Researcher: The target is bacterial large ribosomal subunit protein bL21: MFAVIKTGGKQYRVAPDEVVTVGKIEAEAGQSVTLPVLMLGGDNPKAGAPLVDGASVTVEVVKHTRGDKVIAFKKRRRQNSRRKIGHRQDFTVVRVTSITGA

The starting nanobody, numbered sequentially along its chain, is: QVQLVESGGGLVQAGGSLRLSCAASGFTDPIDIMYWYRQAPGKEREWVAAIFIGDGATEYADSVKGRFTISRDNAKNTVYLQMNSLKPEDTAVYYCYVFQDDDYWGQGTQVTVSA

This is the structural model for those sequences.
């Protein structure tokens, strides 16, 4: 039994009770978040068009983390609005608490 | 520029076979999953098959299981849909789909199965 969830511009194949690191979610640790589903796996697999109506995955936010530090302290003193600056990406660690089928 | 291009559609008699291709280009990150969908006239788009590019796992809709096979050529960023034992109800425009930040759909390739 697995689901493919959609969050943060990415998709993740997840199973019940799995701990997964995803892109930052705007929720506090301990809160539950419901995420949309692209596919349900298992004995009767289905994918939606592209979302599976009525399906959802609930995750509990475990913590927020940041990726490995990059050399952001070497930022240029003069900056135009489009210049890319090295930055740590924010992530959220979640635990899959339920997968609800359609 | 991101593109998905389907090909291989055509007219075939019932019981026949066709092989569809979906070539992907312009994606900035590796593609995780590629999906095939189809839409028959007057019907809603429906899922057909998916392949997980990383490990090669495949999933099929019940209506095509045992008749259709999805496969990949990672060197060419291409997936294939081998369709065997075709039936008139398989007549549809077949689309490939990828999600990566946005939903990307190909323009589709027509498959027509005559009785």
């Amino acid at each position: 039994m697995f689901a493919v969830i959609k969050t943060g511009g990415k998709q993740y194949r997840v199973a019940p009770d799995e701990v997964v690191t995803v892109g930052k979610i705007e929720a506090e640790a301990g809160q539950s978040v419901t995420l949309p589903v692209l596919m349900l796996g298992g004995d009767n697999p289905k994918a939606g068009a592209p979302l599976v109506d009525g399906a959802s995955v609930t995750v509990e936010v475990v913590k927020h983390t940041r990726g490995d530090k990059v050399i952001a302290f070497k930022k240029r003193r003069r900056q135009n609005s489009r210049r890319k600056i090295g930055h740590r990406q924010d992530f959220t660690v979640v635990r899959v608490t339920s997968i609800t089928g359609a | 520029q991101v593109q998905l291009v389907e090909s291989g559609g055509g007219l075939v008699q019932a019981g026949g076979s066709l092989r569809l291709s979906c070539a992907a280009s312009g994606f900035t990150d590796p593609i995780d999953i590629m999906y095939w969908y189809r839409q028959a006239p007057g019907k809603e788009r429906e899922w057909v098959a998916a392949i997980f590019i990383g490990d090669g796992a495949t999933e099929y809709a019940d209506s095509v299981k045992g008749r259709f096979t999805i496969s990949r050529d990672n060197a060419k960023n291409t997936v294939y849909l081998q369709m065997n034992s075709l039936k008139p109800e398989d007549t549809a425009v077949y689309y490939c789909y990828v999600f990566q930040d946005d939903d990307y759909w190909g323009q589709g390739t027509q498959v027509t199965v005559s009785a």

Modeller: All structures and binding changes here are computed predictions for each variant, not measurements.

Researcher: In the first trial, is I33S/F52A/D103F bad news for binding?

Modeller: Yes, predicted binding is far worse. In the starting design, the binder's Ile33 rests against target Val4 and Gln11, its Phe52 covers target Phe2, Val4, Arg13 and Met39, and its Asp103 forms a salt bridge with target Lys6. The variant cannot be placed reliably. Giving up hydrophobic bulk and a charge pair together is a plausible cause. The starting design remains our template, the best so far.

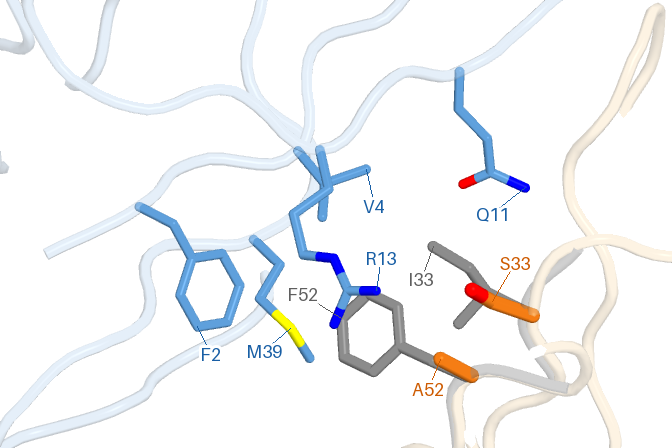
F52A and I33S laid onto the starting pose near target Phe2, Val4, Gln11, Arg13 and Met39, with old side chains gray, new ones orange and target residues blue. Here and below, any dashes link polar atoms that lie close in one sampled model; the text counts only contacts that most of the models share.

Researcher: With I33V/Y97Q/D101Y, does the binder hold on any differently?

Modeller: Yes, it is predicted to lose hold, so the template stays. The shorter Val33 still meets target Gln11 but no longer reaches Val4, and Gln97 gives up the tyrosine ring's contact with target Pro50. Tyr101 keeps the backbone hydrogen bond to target Gly9 and leans against that residue, which apparently does not compensate.

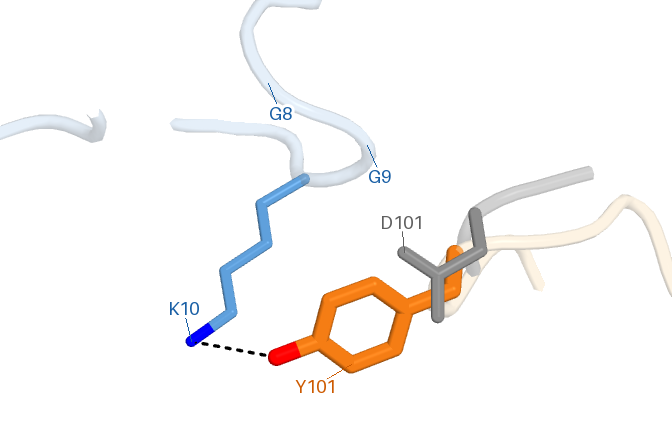
D101Y beside target Gly8, Gly9 and Lys10.

Researcher: Would D29N/E59I/F99T disrupt binding?

Modeller: No, it enhances predicted binding, and this becomes the template. Ile59 meets the same target residues as the glutamate, Phe2, Met39 and Pro45, a greasy patch that should suit an uncharged side chain. In CDR3, Thr99 trades the ring's broad contact for a hydrogen bond to target Lys6, while keeping its backbone bond to Gln11. Asn29 loses only a glancing touch on target Lys10.

Elsewhere, binder Asp32 gains a hydrogen bond to the target's Gln11 backbone, and binder Gln100 bonds to Lys6 through its own backbone. The binder's Phe52 leaves Phe2 and Met39, and its Asp101 loses the Gly9 bond. No single swap can be credited.

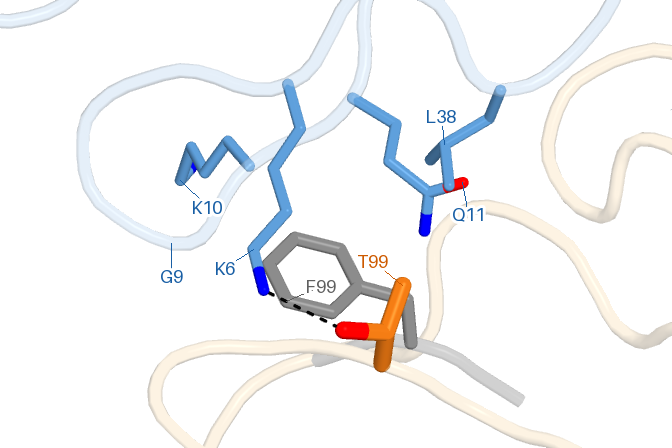
F99T among target Lys6, Gly9, Lys10, Gln11 and Leu38.

Researcher: Does D55W/D103E improve complementarity with the target?

Modeller: No, predicted binding worsens greatly. Trp55, in CDR2, lies against target Phe2 and Arg13 but forfeits the aspartate's salt bridge to Arg13. Glu103 keeps its negative charge yet only grazes target Lys6, suggesting that side-chain length matters to that pairing too. We keep the template.

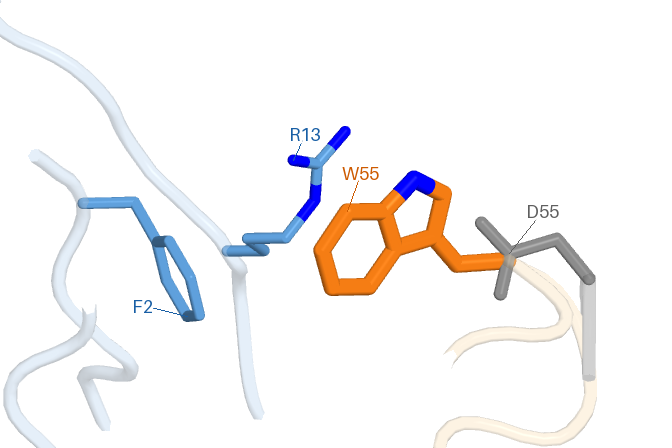
D55W next to target Phe2 and Arg13.

Researcher: Could I33F/D103P give a tighter hold?

Modeller: No, the modelled hold is far looser. Phe33 meets target Val4 and Gln11 just as isoleucine does, so the larger ring finds no new partner. Pro103 has no charge to offer target Lys6 and makes no lasting contact. That lost salt bridge is the clearest suspect.

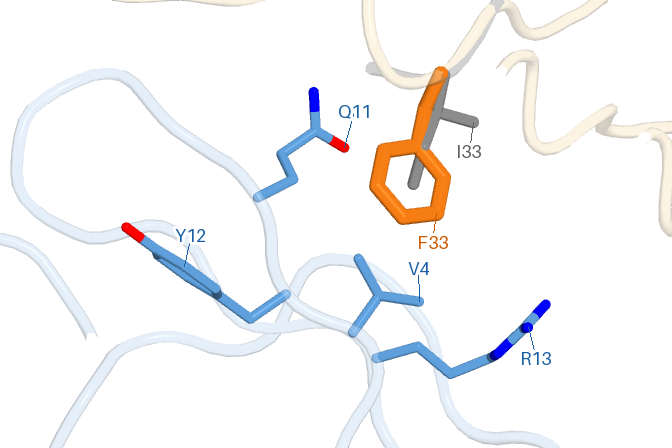
I33F near target Val4, Gln11, Tyr12 and Arg13.

Researcher: Will I59E/T99F/Q100D let the binder engage more strongly?

Modeller: No, less strongly in the prediction. Glu59 returns a charge to the hydrophobic patch and loses target Pro45. Phe99 reaches target Leu38 and Pro50 but cannot supply threonine's side-chain hydrogen bond to Lys6, and Asp100 loses the backbone bond to that lysine. Binder Tyr35 also lets go of Gln11 and Met39. The template keeps Ile59, Thr99 and Gln100.

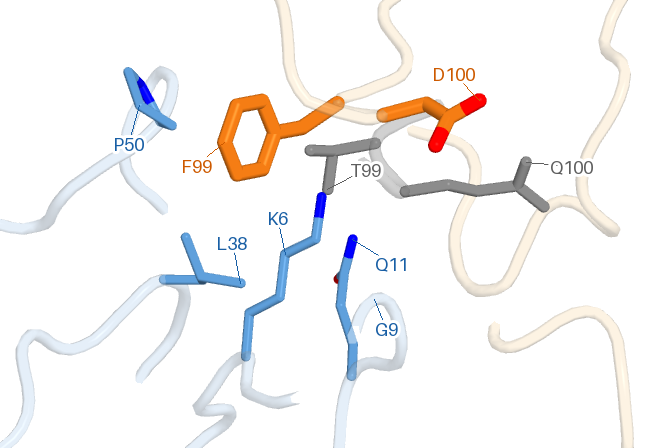
T99F and Q100D with target Lys6, Gly9, Gln11, Leu38 and Pro50.

Researcher: Is D32Y/I59W/D101R bad news for binding?

Modeller: Yes, predicted binding drops. Tyr32 rests on target Gln11 and moves its hydrogen bond from the Gln11 backbone to that of Arg13. Trp59 covers the same patch as isoleucine, and Arg101 only skims target Lys6 and Gly9. Meanwhile binder Ile33 loses Gln11 and binder Tyr35 loses Met39. The bigger rings may unsettle their neighbours, and the added positive charge may sit poorly near lysine.

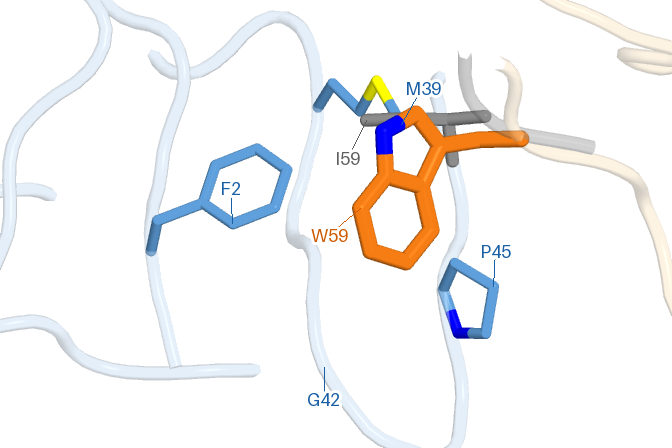
I59W beside target Phe2, Met39, Gly42 and Pro45.

Researcher: If we swap in I33F/T99F/D102Y, does the hold change?

Modeller: Yes, the binder is predicted to lose much of its hold. Phe33 keeps target Val4 and Gln11, and position 102 makes no stable contact before or after. Phe99 lies against target Lys6 without threonine's hydrogen bond, and the bonds from binder Asp32 and Gln100 disappear too. This polar network seems worth more than added aromatic surface.

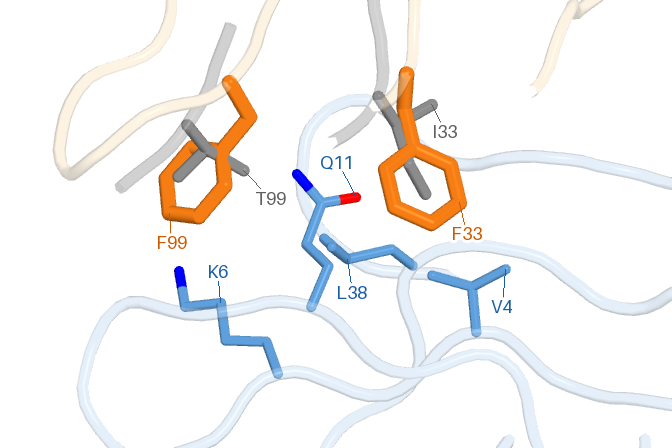
T99F and I33F near target Val4, Lys6, Gln11 and Leu38.

Researcher: Would I33L/A57Q disrupt binding?

Modeller: Yes, modelled binding suffers. Gln57 gains a hydrogen bond to target Arg13, which alanine hardly reaches. But Leu33 only brushes target Val4 and Gln11, and binder Asp32 and Tyr35 both lose their hydrogen bonds to Gln11. Leucine is the same size as isoleucine but branches further out, so shape may matter at this CDR1 position.

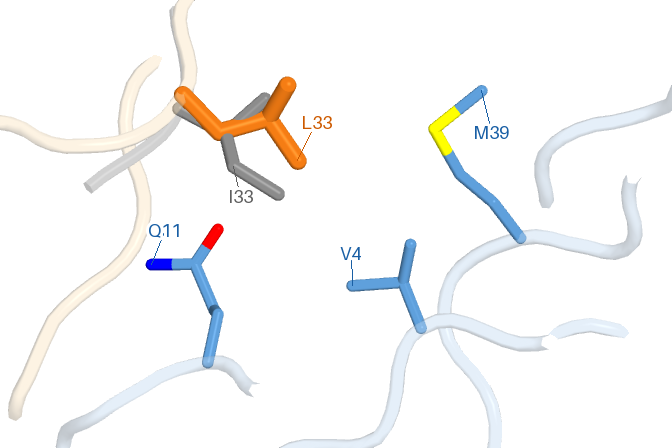
I33L with target Val4, Gln11 and Met39.

Researcher: Does I33T/Q100D/D102G make the interface more complementary?

Modeller: No, predicted binding is much worse. Thr33 hydrogen-bonds to target Gln11 but gives up the hydrophobic contact with Val4. Asp100 keeps the backbone bond to target Lys6, and Gly102 just grazes that lysine. Glycine could loosen CDR3, but the contacts do not fully explain so large a drop.

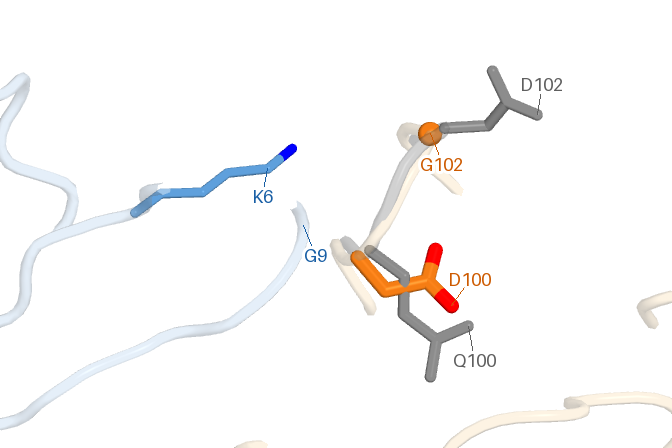
Q100D and D102G near target Lys6 and Gly9.

Researcher: Could A50L/F52L/I59S tighten the hold?

Modeller: No, the expected hold is far looser, and no trustworthy placement emerges. In the template's CDR2, Ala50 touches target Met39, Phe52 lies against Val4 and Arg13, and Ile59 covers Phe2, Met39 and Pro45. Leucine may crowd the alanine's space while the other swaps strip away hydrophobic cover, though without a reliable structure this is conjecture.

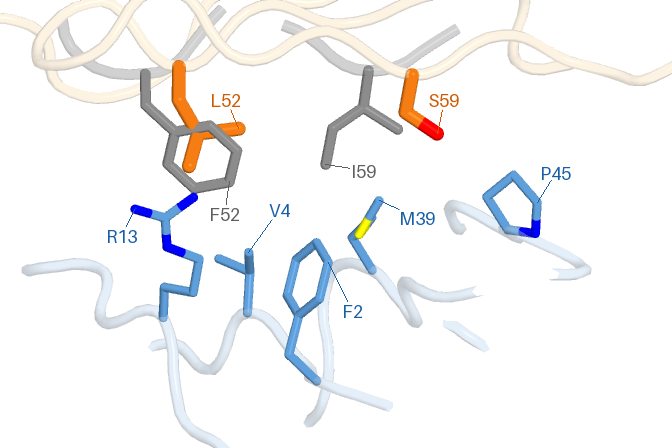
I59S and F52L with target Phe2, Val4, Arg13, Met39 and Pro45.

Researcher: Will I33Y/A50V/D101T make the binder engage more strongly?

Modeller: No, it is predicted to engage less strongly. Tyr33 keeps target Val4 and Gln11, Val50 keeps Met39, and Thr101 stays at the fringe near Gly9. The losses fall on neighbours: binder Tyr35 leaves Met39 and binder Phe52 leaves Val4. Extra bulk at 33 and 50 may be nudging them away.

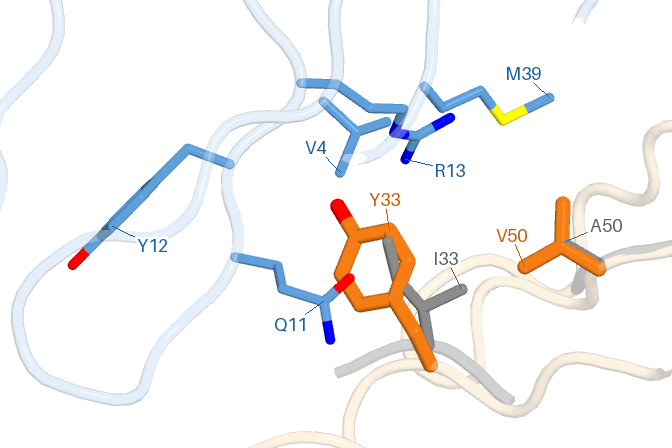
I33Y and A50V among target Val4, Gln11, Tyr12, Arg13 and Met39.

Researcher: Is Y97V/D103W bad news for binding?

Modeller: Yes, very bad news in the prediction. Val97 no longer reaches target Pro50, where the tyrosine offers a flat face to the proline ring. Trp103 settles against target Leu38 and Pro50 but abandons the Lys6 salt bridge. Its new hydrophobic contact appears to be a poor exchange for those losses.

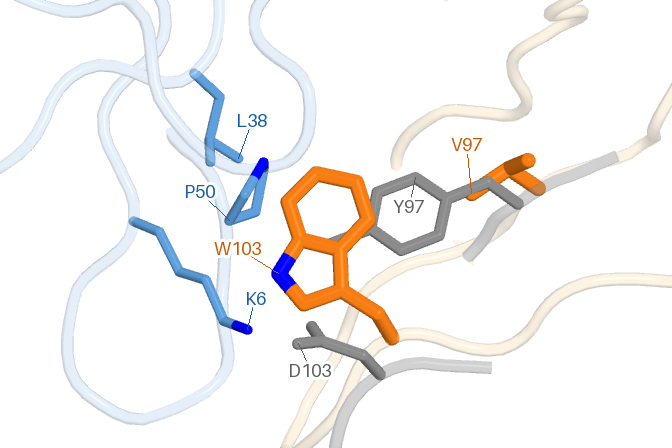
D103W and Y97V near target Lys6, Leu38 and Pro50.

Researcher: Does the binder hold on any differently with D55S/Q100I?

Modeller: Yes, its predicted hold is far weaker. Ser55, short and neutral, loses the salt bridge to target Arg13 and finds nothing in its place. Ile100 preserves the backbone bond to target Lys6, although binder Thr99 shifts its side-chain contact from Gln11 to Leu38. As with Trp55, the missing charge pair is the likeliest cause.

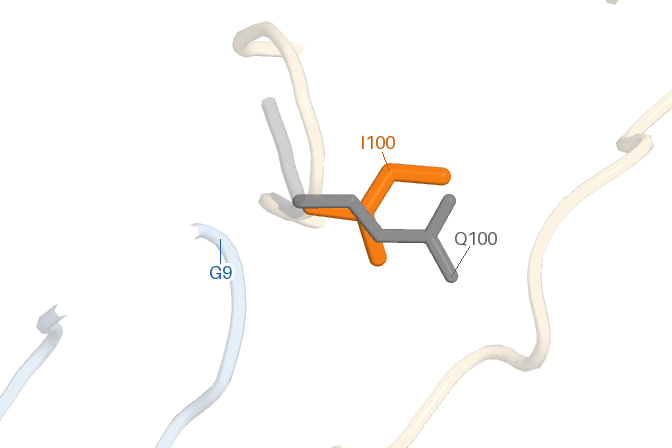
Q100I beside target Gly9.

Researcher: Would F52L/D103N disrupt binding?

Modeller: Yes, predicted binding is badly disrupted. Leu52 retains target Val4 but loses Arg13, which can lie well against an aromatic face. Asn103 resembles aspartate without the charge, and it leaves target Lys6 to hover near Ala49 and Pro50. Binder Asp32 and Tyr35 lose their Gln11 hydrogen bonds as well. The template is unchanged.

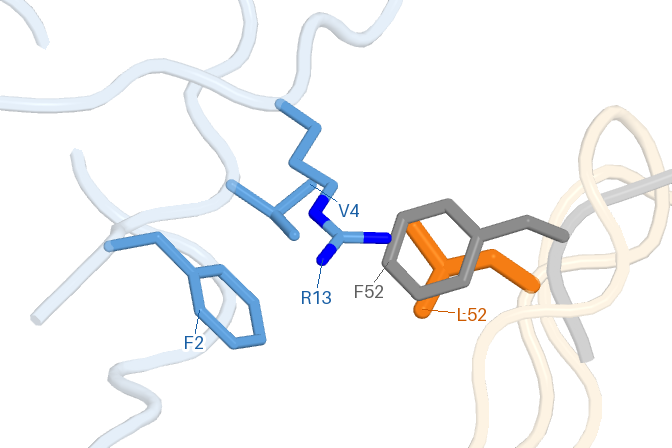
F52L with target Phe2, Val4 and Arg13.

Researcher: Does Y97F/D101L improve complementarity?

Modeller: Yes, predicted binding improves, and both swaps enter the template. Phe97 keeps a ring against target Pro50, so the hydroxyl seems dispensable. Leu101 rests on target Gly9, which Asp101 only skims, and glycine's lack of a side chain plausibly allows that close approach. Binder Asp62 gains a hydrogen bond to target Asn44, while binder Asp32 and Thr99 add contact with Gln11 and Leu38, respectively. Either swap, or both, could be responsible.

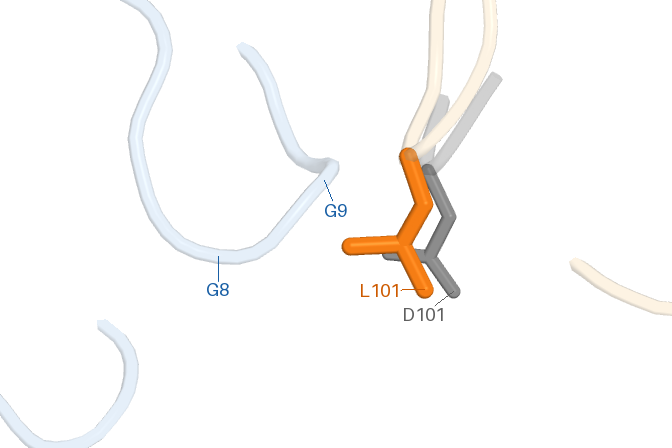
D101L beside target Gly8 and Gly9.

Researcher: Could I33V/A50G/L101Y give a tighter hold?

Modeller: No, the predicted hold is looser. Tyr101 lies against target Gly8 and Gly9 and hydrogen-bonds to the Gly8 backbone, which is more contact than leucine makes. However, Val33 again loses target Val4, and Gly50 lacks the methyl that touches Met39. Those small hydrophobic losses probably outweigh the gain, and the template stands.

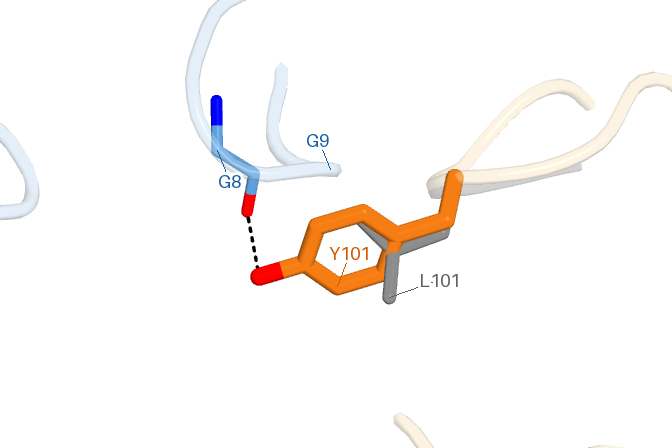
L101Y next to target Gly8 and Gly9.

Researcher: Which design is best overall, and what does this target want?

Modeller: The best carries D29N/E59I/Y97F/F99T/D101L. It has a confidently modelled interface and better predicted binding than the start: QVQLVESGGGLVQAGGSLRLSCAASGFTNPIDIMYWYRQAPGKEREWVAAIFIGDGATIYADSVKGRFTISRDNAKNTVYLQMNSLKPEDTAVYYCFVTQLDDYWGQGTQVTVSA

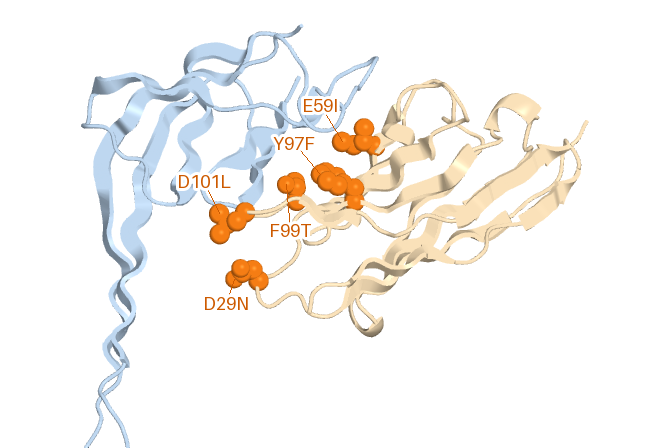
The whole final complex, with the target pale blue, the binder pale orange and side chains that differ from the start as orange spheres.

Modeller: The predictions favor short acidic side chains opposite the target's basic strand residues: binder Asp103 with Lys6 and Asp55 with Arg13. Every variant replacing either fares far worse, though always alongside other swaps. Binder Asp32 also pairs with Lys10 in the final model, and the small, polar Thr99 joins Tyr35 and the Gln100 backbone in hydrogen bonding around target Gln11 and Lys6.

On the target's nonpolar surface, they favor closely fitted side chains: binder Ile33 and Phe52 at Val4, Ala50 at Met39, and Ile59 across Phe2, Met39 and Pro45. An aromatic ring at binder position 97 suits target Pro50, and Leu101 suits Gly9. The framework's Tyr37, Arg45 and Trp47 meet the target loop from Pro45 to Ala49, but no trial tests them.

The predictions argue against removing or lengthening the acids at 55 and 103, reshaping Ile33, resizing Ala50, losing the ring at 52 or 97, and putting a charge at 59 or a ring at 99. They favor keeping these contacts intact over gaining a new one at their expense.